Designing a nanobody against an archaeal pyrophosphokinase

Our target was 6-hydroxymethyl-7,8-dihydropterin pyrophosphokinase, an enzyme from Archaea. The site lay mostly toward its C-terminus, across a helix end, the loop and strand that follow it, and neighboring helices and loops.

The target sequence: MKWEEWVVWYNRIKDALNYSIVDDSSAATLLSTLIKDKALDLERLRTVIEGKDVIVFGAGPSLLESLSSICSSDPSTHARIRSRFVFIAADGASRALIEHGIRPDVVVTDLDGDHEYLLCADALGSIMVVHAHGDNINLIKFLVPLLRNIICTTQVRPLHNVHNFGGFTDGDRAVFIADAMGARSITLAGMDLGSVIGQYSKPKPYPVNSSVKVVKMKFAKQLLEHLASQTNARLYNLSPSSIEGFTNIAYEDLLQIKD

The starting nanobody: QVQLQESGGGLVQAGGSLRLSCAASGNILSKNVVGWYRQAPGKEREFVASIGRNGNARYADSVKGRFTISRDNAKNTVYLQMNSLKPEDTAVYYCAVRKPGPRGRFGEYDYWGQGTQVTVSS

Predicted complex (target, then binder):
């Protein structure tokens, strides 16, 4: 998404959720300064994604069912899926993939997931697409110095080493990244977009504020439906959610996706 | 009825260039995904390039770096610039249009042009 279009979405999100453009800009500047020249070239991400079939794994309640379906395929079918598809994990979904013996090719995160699994994904060679916003400045200071395979994003005006592809939550941002990098197809898994908190979403002792999550998921759905009205990528959904412009399919249909 | 018309085909020497155009009635090209496909004699139709409403382009590996798809919304026209042409690029080239998102189970194209012949001599 172009900056001029994204800023309209950002202002709606910021006003609805009371975000600070000053804090978001400070986080982007901090991330830019910490990463200096160690950020991977975008061409590394483009090489992984361009012309490929992509599965984006969100941390929604249906994630484990989708992973179980893919992993319990006969070994030949599982190997064909793994060789054909690029796996992008949104934050907490990276833990689920690693626990199933799957290295995500790309992890899209604002660093609020399980830190040991984020560091594990990086150590396994996953490209870590790290997002800066006003609420994760301390996590950026702590975790970013430990990451080797990093590309940076922001939700405000981009910097020379901090990009903006559009998207808001880790899940929908991963879809915007895949589209911007020229994916042939994008299939959603674990992208339920409801108020129900998935097992891998956030391991907190207390429930998150359901009204905030509902607002975030509404924006996520609206952004994905907007992308679906714009992209030349073919769009599919393994999740039980209904997103206009995405075709709901079963895991058995993955190998039938054509150019 | 929507009608798509390709133009700009013809005979060209290897290493040469051609620019194909796809025109349509109304604003259908600006509202939709536009693709170029080609079919050589005795072969199945194959993907060449596509462009989304957001301007994002995708290319077949065989043409990447040589071909460029573009859209001019003011002229309601989509172009395929074909450079460094090879004899294996010889085919009938089709413009096709689909709504963004799914139409049919696997995103089939809604409308196809009649095609324009491109012949690349050695």
């Amino acid at each position: 998404m172009k900056w001029e279009e994204w800023v309209v979405w950002y202002n709606r999100i910021k006003d609805a959720l009371n975000y600070s453009i000053v804090d978001d800009s400070s986080a982007a500047t901090l991330l830019s300064t910490l990463i200096k020249d160690k950020a991977l070239d975008l061409e590394r991400l483009r090489t992984v994604i361009e012309g490929k079939d992509v599965i984006v794994f969100g941390a929604g309640p249906s994630l484990l069912e989708s992973l179980s379906s893919i992993c319990s395929s006969d070994p030949s079918t599982h190997a064909r899926i793994r060789s054909r598809f690029v796996f992008i994990a949104a934050d907490g979904a990276s833990r689920a993939l690693i626990e199933h013996g799957i290295r995500p090719d790309v992890v899209v995160t604002d660093l609020d997931g399980d830190h040991e699994y984020l560091l594990c994904a990086d150590a396994l060679g996953s490209i870590m697409v790290v997002h800066a916003h006003g609420d994760n400045i301390n996590l950026i200071k702590f975790l970013v110095p430990l990451l080797r395979n990093i590309i940076c994003t922001t939700q405000v005006r981009p910097l020379h080493n901090v990009h903006n592809f559009g998207g808001f939550t880790d899940g929908d941002r991963a879809v915007f990244i895949a589209d911007a990098m020229g994916a042939r197809s994008i299939t959603l898994a674990g992208m339920d977009l409801g108020s129900v908190i998935g097992q891998y979403s956030k391991p907190k002792p207390y429930p998150v504020n359901s009204s905030v999550k509902v607002v975030k998921m509404k924006f996520a759905k609206q952004l994905l439906e907007h992308l679906a009205s714009q992209t030349n990528a073919r769009l599919y959904n393994l999740s039980p959610s209904s997103i206009e412009g995405f075709t709901n399919i079963a895991y058995e249909d993955l190998l039938q996706i054509k150019d | 009825q929507v009608q798509l018309q390709e133009s700009g085909g013809g005979l060209v020497q290897a290493g040469g260039s051609l620019r194909l155009s796809c025109a349509a009635s109304g604003n259908i090209l600006s509202k939709n995904v536009v693709g170029w496909y080609r079919q050589a004699p005795g072969k199945e139709r194959e993907f060449v390039a596509s462009i989304g409403r957001n301007g994002n382009a995708r290319y077949a590996d065989s043409v990447k770096g040589r071909f460029t798809i573009s859209r001019d919304n003011a002229k309601n026209t989509v172009y395929l610039q074909m450079n460094s042409l090879k004899p294996e690029d010889t085919a009938v080239y089709y413009c096709a249009v689909r709504k963004p998102g799914p139409r049919g189970r696997f995103g089939e194209y809604d409308y196809w042009g009649q095609g324009t012949q491109v012949t690349v001599s050695s």

Every structure and every effect on binding described here came from computation, and none was measured. Residues are numbered sequentially along each chain, not by an antibody scheme. Each mutant was compared with the parent sequence, meaning the best design up to that point.

1. We begin in the binder's CDR3 with Phe106Tyr. The phenylalanine rested against target Tyr236, Gln256 and Ile257. The predicted summary for Phe106Tyr: a large setback. The mutant could not be placed reliably on the target, so I can only suggest that the added hydroxyl was hard to accommodate.

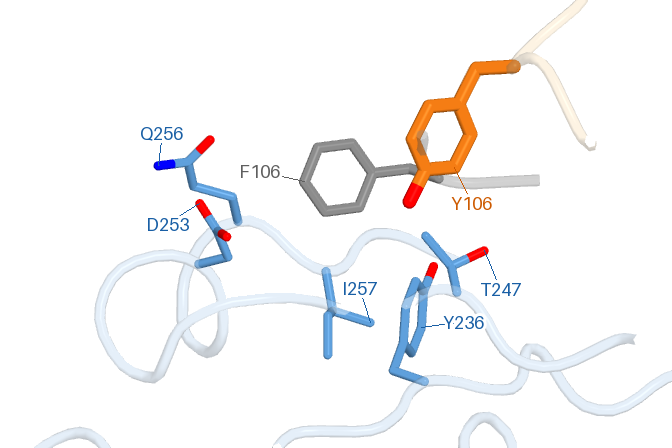
Phe106Tyr near target Tyr236, Gln256 and Ile257, with the old side chain gray, the new one orange and target residues blue. These views use one predicted model apiece and draw its polar contacts as dashes; the description keeps to bonds found in a majority of the models.

2. Phe106Asn replaced the same ring, which lay on those three target residues, with a small amide. This substitution was predicted to disfavor binding. No dependable complex emerged, but both results would fit a preference for a nonpolar ring here.

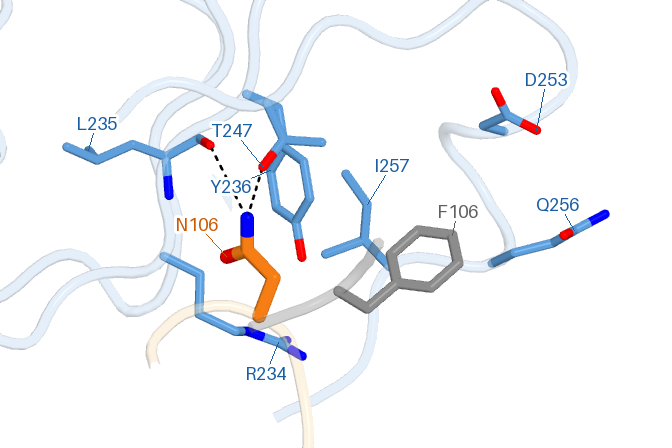
Phe106Asn beside target Tyr236, Gln256 and Ile257.

3. Asn54Tyr/Gly104Met changed two loops. In CDR2, Asn54 hydrogen-bonded to target Asp179 and met Gln230 through packing and a backbone hydrogen bond, while Gly104 in CDR3 grazed target Thr247. The computed call: binding was sharply down. The binding mode was uncertain, and extra bulk at either position could have been responsible.

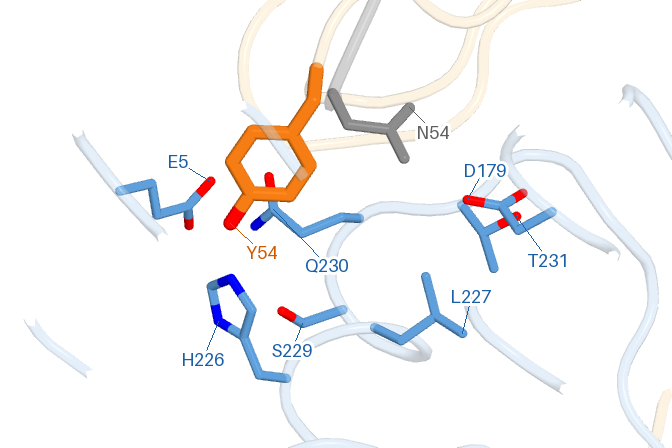
Asn54Tyr among target Asp179, Gln230 and their neighbors.

4. Arg105Thr replaced a CDR3 arginine that formed a salt bridge with target Asp253. In this binder, the substitution greatly reduced predicted binding. There was no trustworthy structure to inspect, but a short, neutral threonine cannot supply that charge pair, which probably mattered.

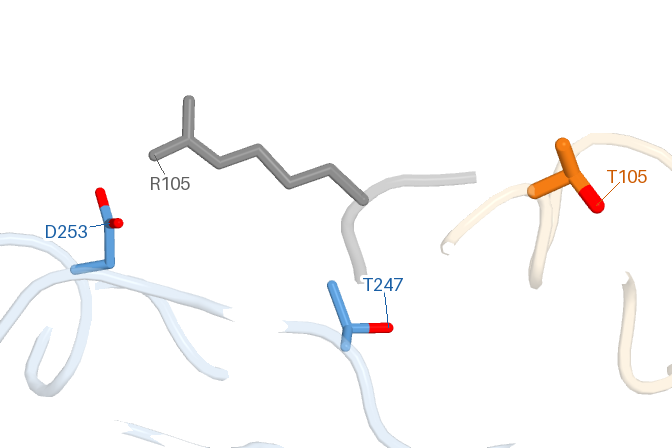
Arg105Thr with target Thr247 and Asp253.

5. Pro100Ala altered a CDR3 proline that leaned on target Ser229, near the helix end. In summary, the prediction was a setback. The new contacts were unresolved; perhaps the proline ring had helped hold the loop in shape.

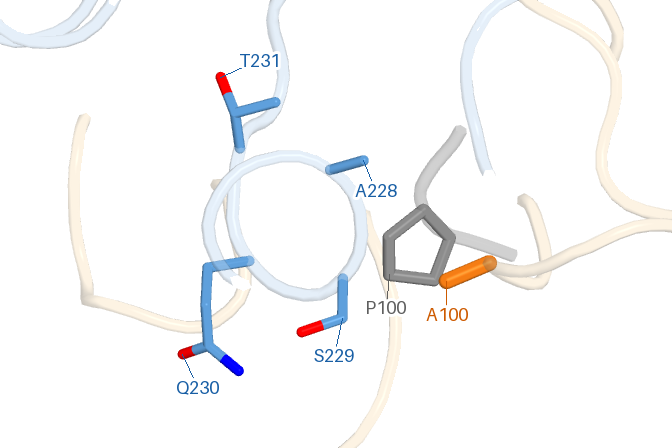
Pro100Ala alongside target Ala228 through Thr231.

6. Tyr109Phe removed the hydroxyl from a CDR3 residue that only brushed target Arg234. This change at the edge of the binding region strongly disfavored modelled binding. No clear arrangement was found, and so faint a contact did not explain the loss.

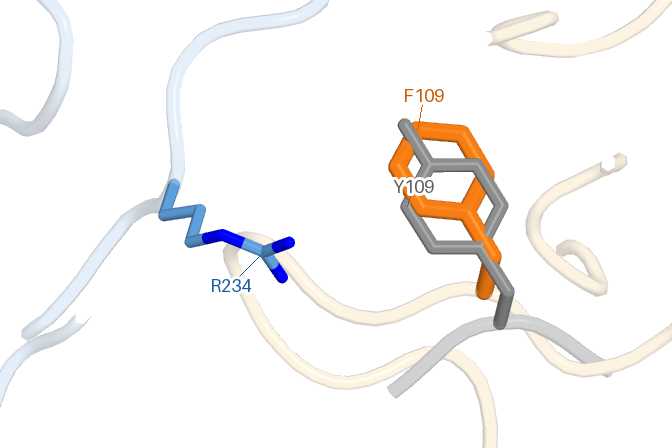
Tyr109Phe near target Arg234.

7. Pro102Glu put an acid in CDR3, where proline had lain against target Gly245. Here was the call: predicted binding was up substantially, and this mutant became the parent sequence. Glu102 formed a salt bridge with target Arg234, nestled against Tyr236 and Thr247, and made backbone hydrogen bonds with Gly245 and Thr247. Binder Arg98 also gained packing against target Arg234. The carboxylate plausibly eased repulsion between those two arginines, while removing proline freed a backbone NH for hydrogen bonding.

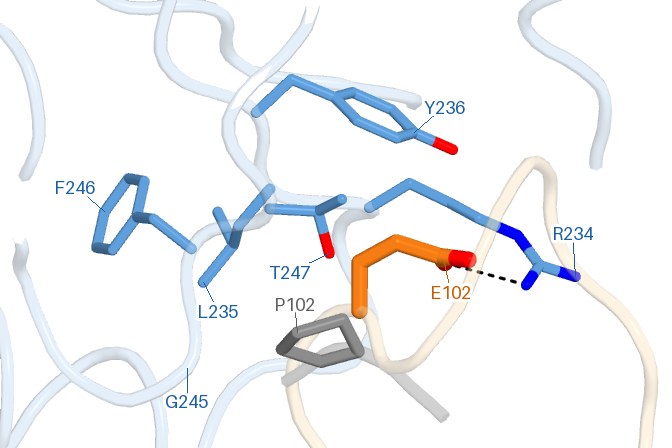
Pro102Glu with target Arg234, Tyr236, Gly245 and Thr247.

8. Asn54Trp/Gly107Phe introduced two aromatics. In this parent, Asn54 contacted target Gln230, and Gly107 in CDR3 made a backbone hydrogen bond to target Arg234. The pair greatly reduced the nanobody's expected binding. Crowding was a possible cause, but without a credible complex or the single substitutions, I cannot assign it to either position.

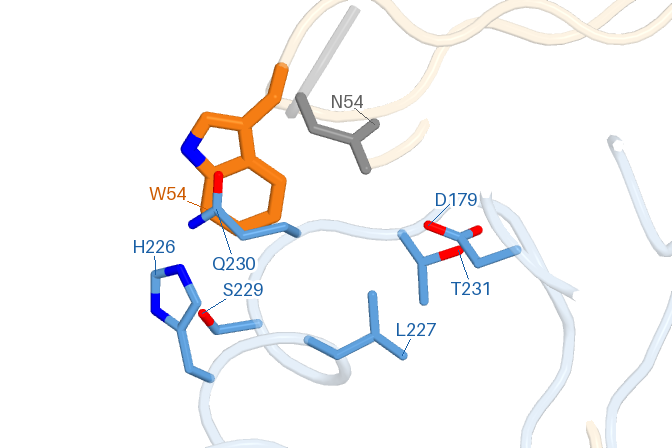
Asn54Trp near target Asp179, His226 and Gln230.

9. Ala57Asn enlarged a CDR2 residue that had only glancing contact with target Asn232. The computed summary: a major setback. The mutant's placement was unclear, and that slight contact offered no explanation.

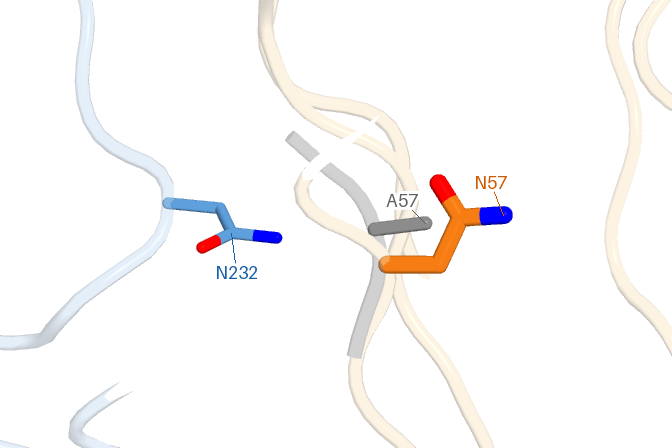
Ala57Asn beside target Asn232.

10. Val33Ile added one carbon to a CDR1 side chain that sat against target Asn232. This substitution within the binding region was predicted to disfavor binding strongly. No reliable geometry emerged, though the space may simply have been too tight for isoleucine.

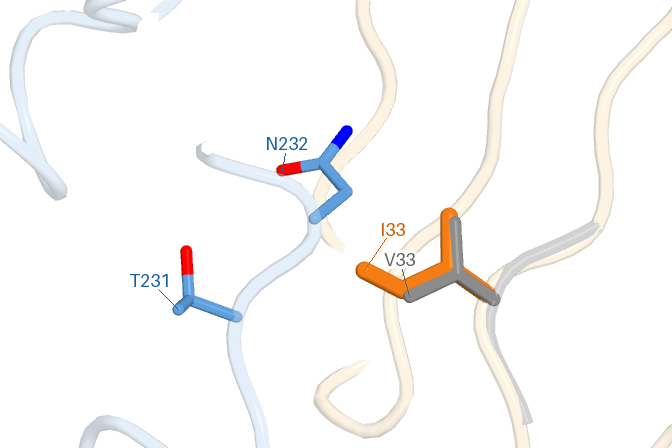
Val33Ile with target Thr231 and Asn232.

11. Ser50Asn/Asn56Tyr changed two CDR2 residues that both hydrogen-bonded to target Asn232. The modelled call: binding was up, and both substitutions joined Glu102 in the parent sequence. Asn50 hydrogen-bonded to Asn232 and packed against it. Tyr56 kept the backbone bond to that residue, lay across target Asp179 and Ala180, and hydrogen-bonded to the backbone of target Met1. The larger side chains probably covered more surface while retaining polar partners, although their separate contributions were unknown.

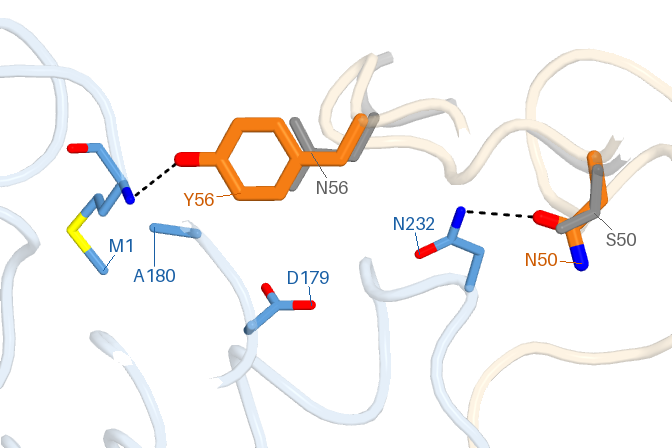
Ser50Asn/Asn56Tyr with target Met1, Asp179, Ala180 and Asn232.

12. Asn54Glu/Pro100Gly replaced the asparagine touching target Asp179 and Gln230, and the proline touching target Ser229. In this binder, the combination markedly reduced computed binding. The complex was too uncertain to read. Repulsion from Asp179 or a looser CDR3 could have contributed; the earlier mutants were also consistent with a need for a compact amide at 54 and a rigid residue at 100.

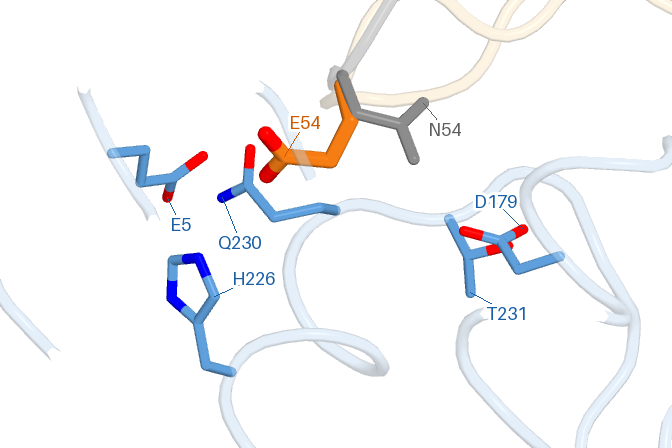
Asn54Glu near target Glu5, Asp179 and Gln230.

13. Gly107Thr added a small, branched side chain where glycine made its backbone hydrogen bond to target Arg234. The substitution favored predicted binding and was carried into the parent sequence. Thr107 kept that bond while its neighbors rearranged. Binder Arg105 gained a backbone hydrogen bond to target Tyr236 and recovered its salt bridge with Asp253. Binder Phe106 left target Tyr236, Gln256 and Ile257 for Arg234. Threonine may therefore have acted by shaping the loop.

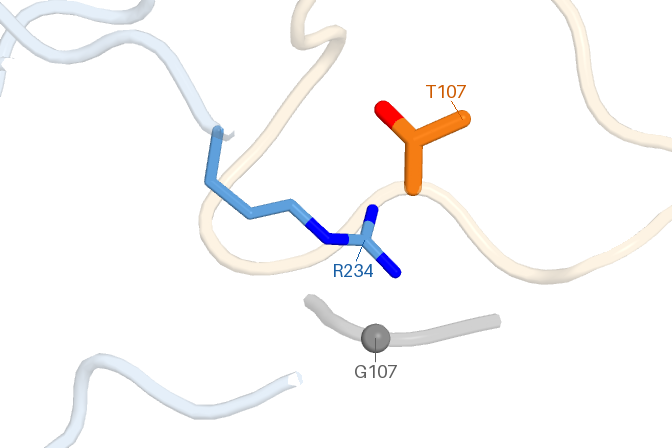
Gly107Thr beside target Arg234.

14. Gly104Lys placed a long, positive side chain where glycine now made a backbone hydrogen bond to target Thr247. The predicted summary for Gly104Lys: a setback. Lys104 scarcely reached Thr247, and binder Arg105 lost its backbone bond to target Tyr236. Binder Phe106 shifted from target Arg234 and Lys258 to Tyr236, Asp253 and Gln256. This turn may have needed glycine's flexibility, which would also fit the earlier mutant containing methionine here.

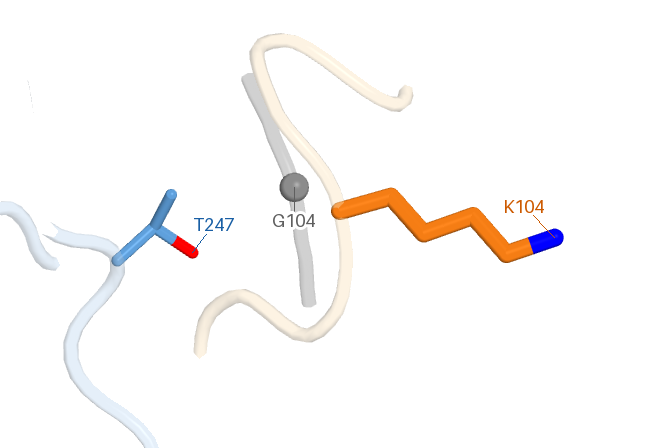
Gly104Lys beside target Thr247.

The best design overall was mutant 13, carrying Ser50Asn/Asn56Tyr/Pro102Glu/Gly107Thr. It was predicted to bind far better than the starting nanobody, and its interface was modelled with confidence.

Its sequence: QVQLQESGGGLVQAGGSLRLSCAASGNILSKNVVGWYRQAPGKEREFVANIGRNGYARYADSVKGRFTISRDNAKNTVYLQMNSLKPEDTAVYYCAVRKPGERGRFTEYDYWGQGTQVTVSS

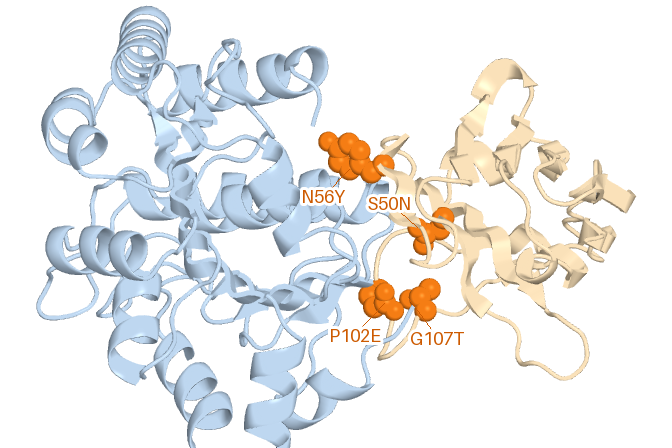
The final complex, with the target pale blue, the binder pale orange and the side chains that differ from the start as orange spheres.

So what did this target want from a binder? In CDR3, the predictions favored glutamate at 102 facing target Arg234, arginine at 105 facing target Asp253, and phenylalanine at 106. Around them, Pro100, Gly104 and Thr107 appeared to support a loop rich in backbone hydrogen bonds. Near target Asn232, they favored the binder's compact Val33 and the pairing of an amide at 50 with tyrosine at 56, while binder Asn54 linked target Asp179 and Gln230.

The predictions argued against adding polarity at binder position 106, removing the charge at 105, enlarging 33, 57 or 104, and giving up Pro100 or the hydroxyl of Tyr109. Bulky or acidic residues at 54 also looked unfavorable, although they were only ever tried alongside a second substitution.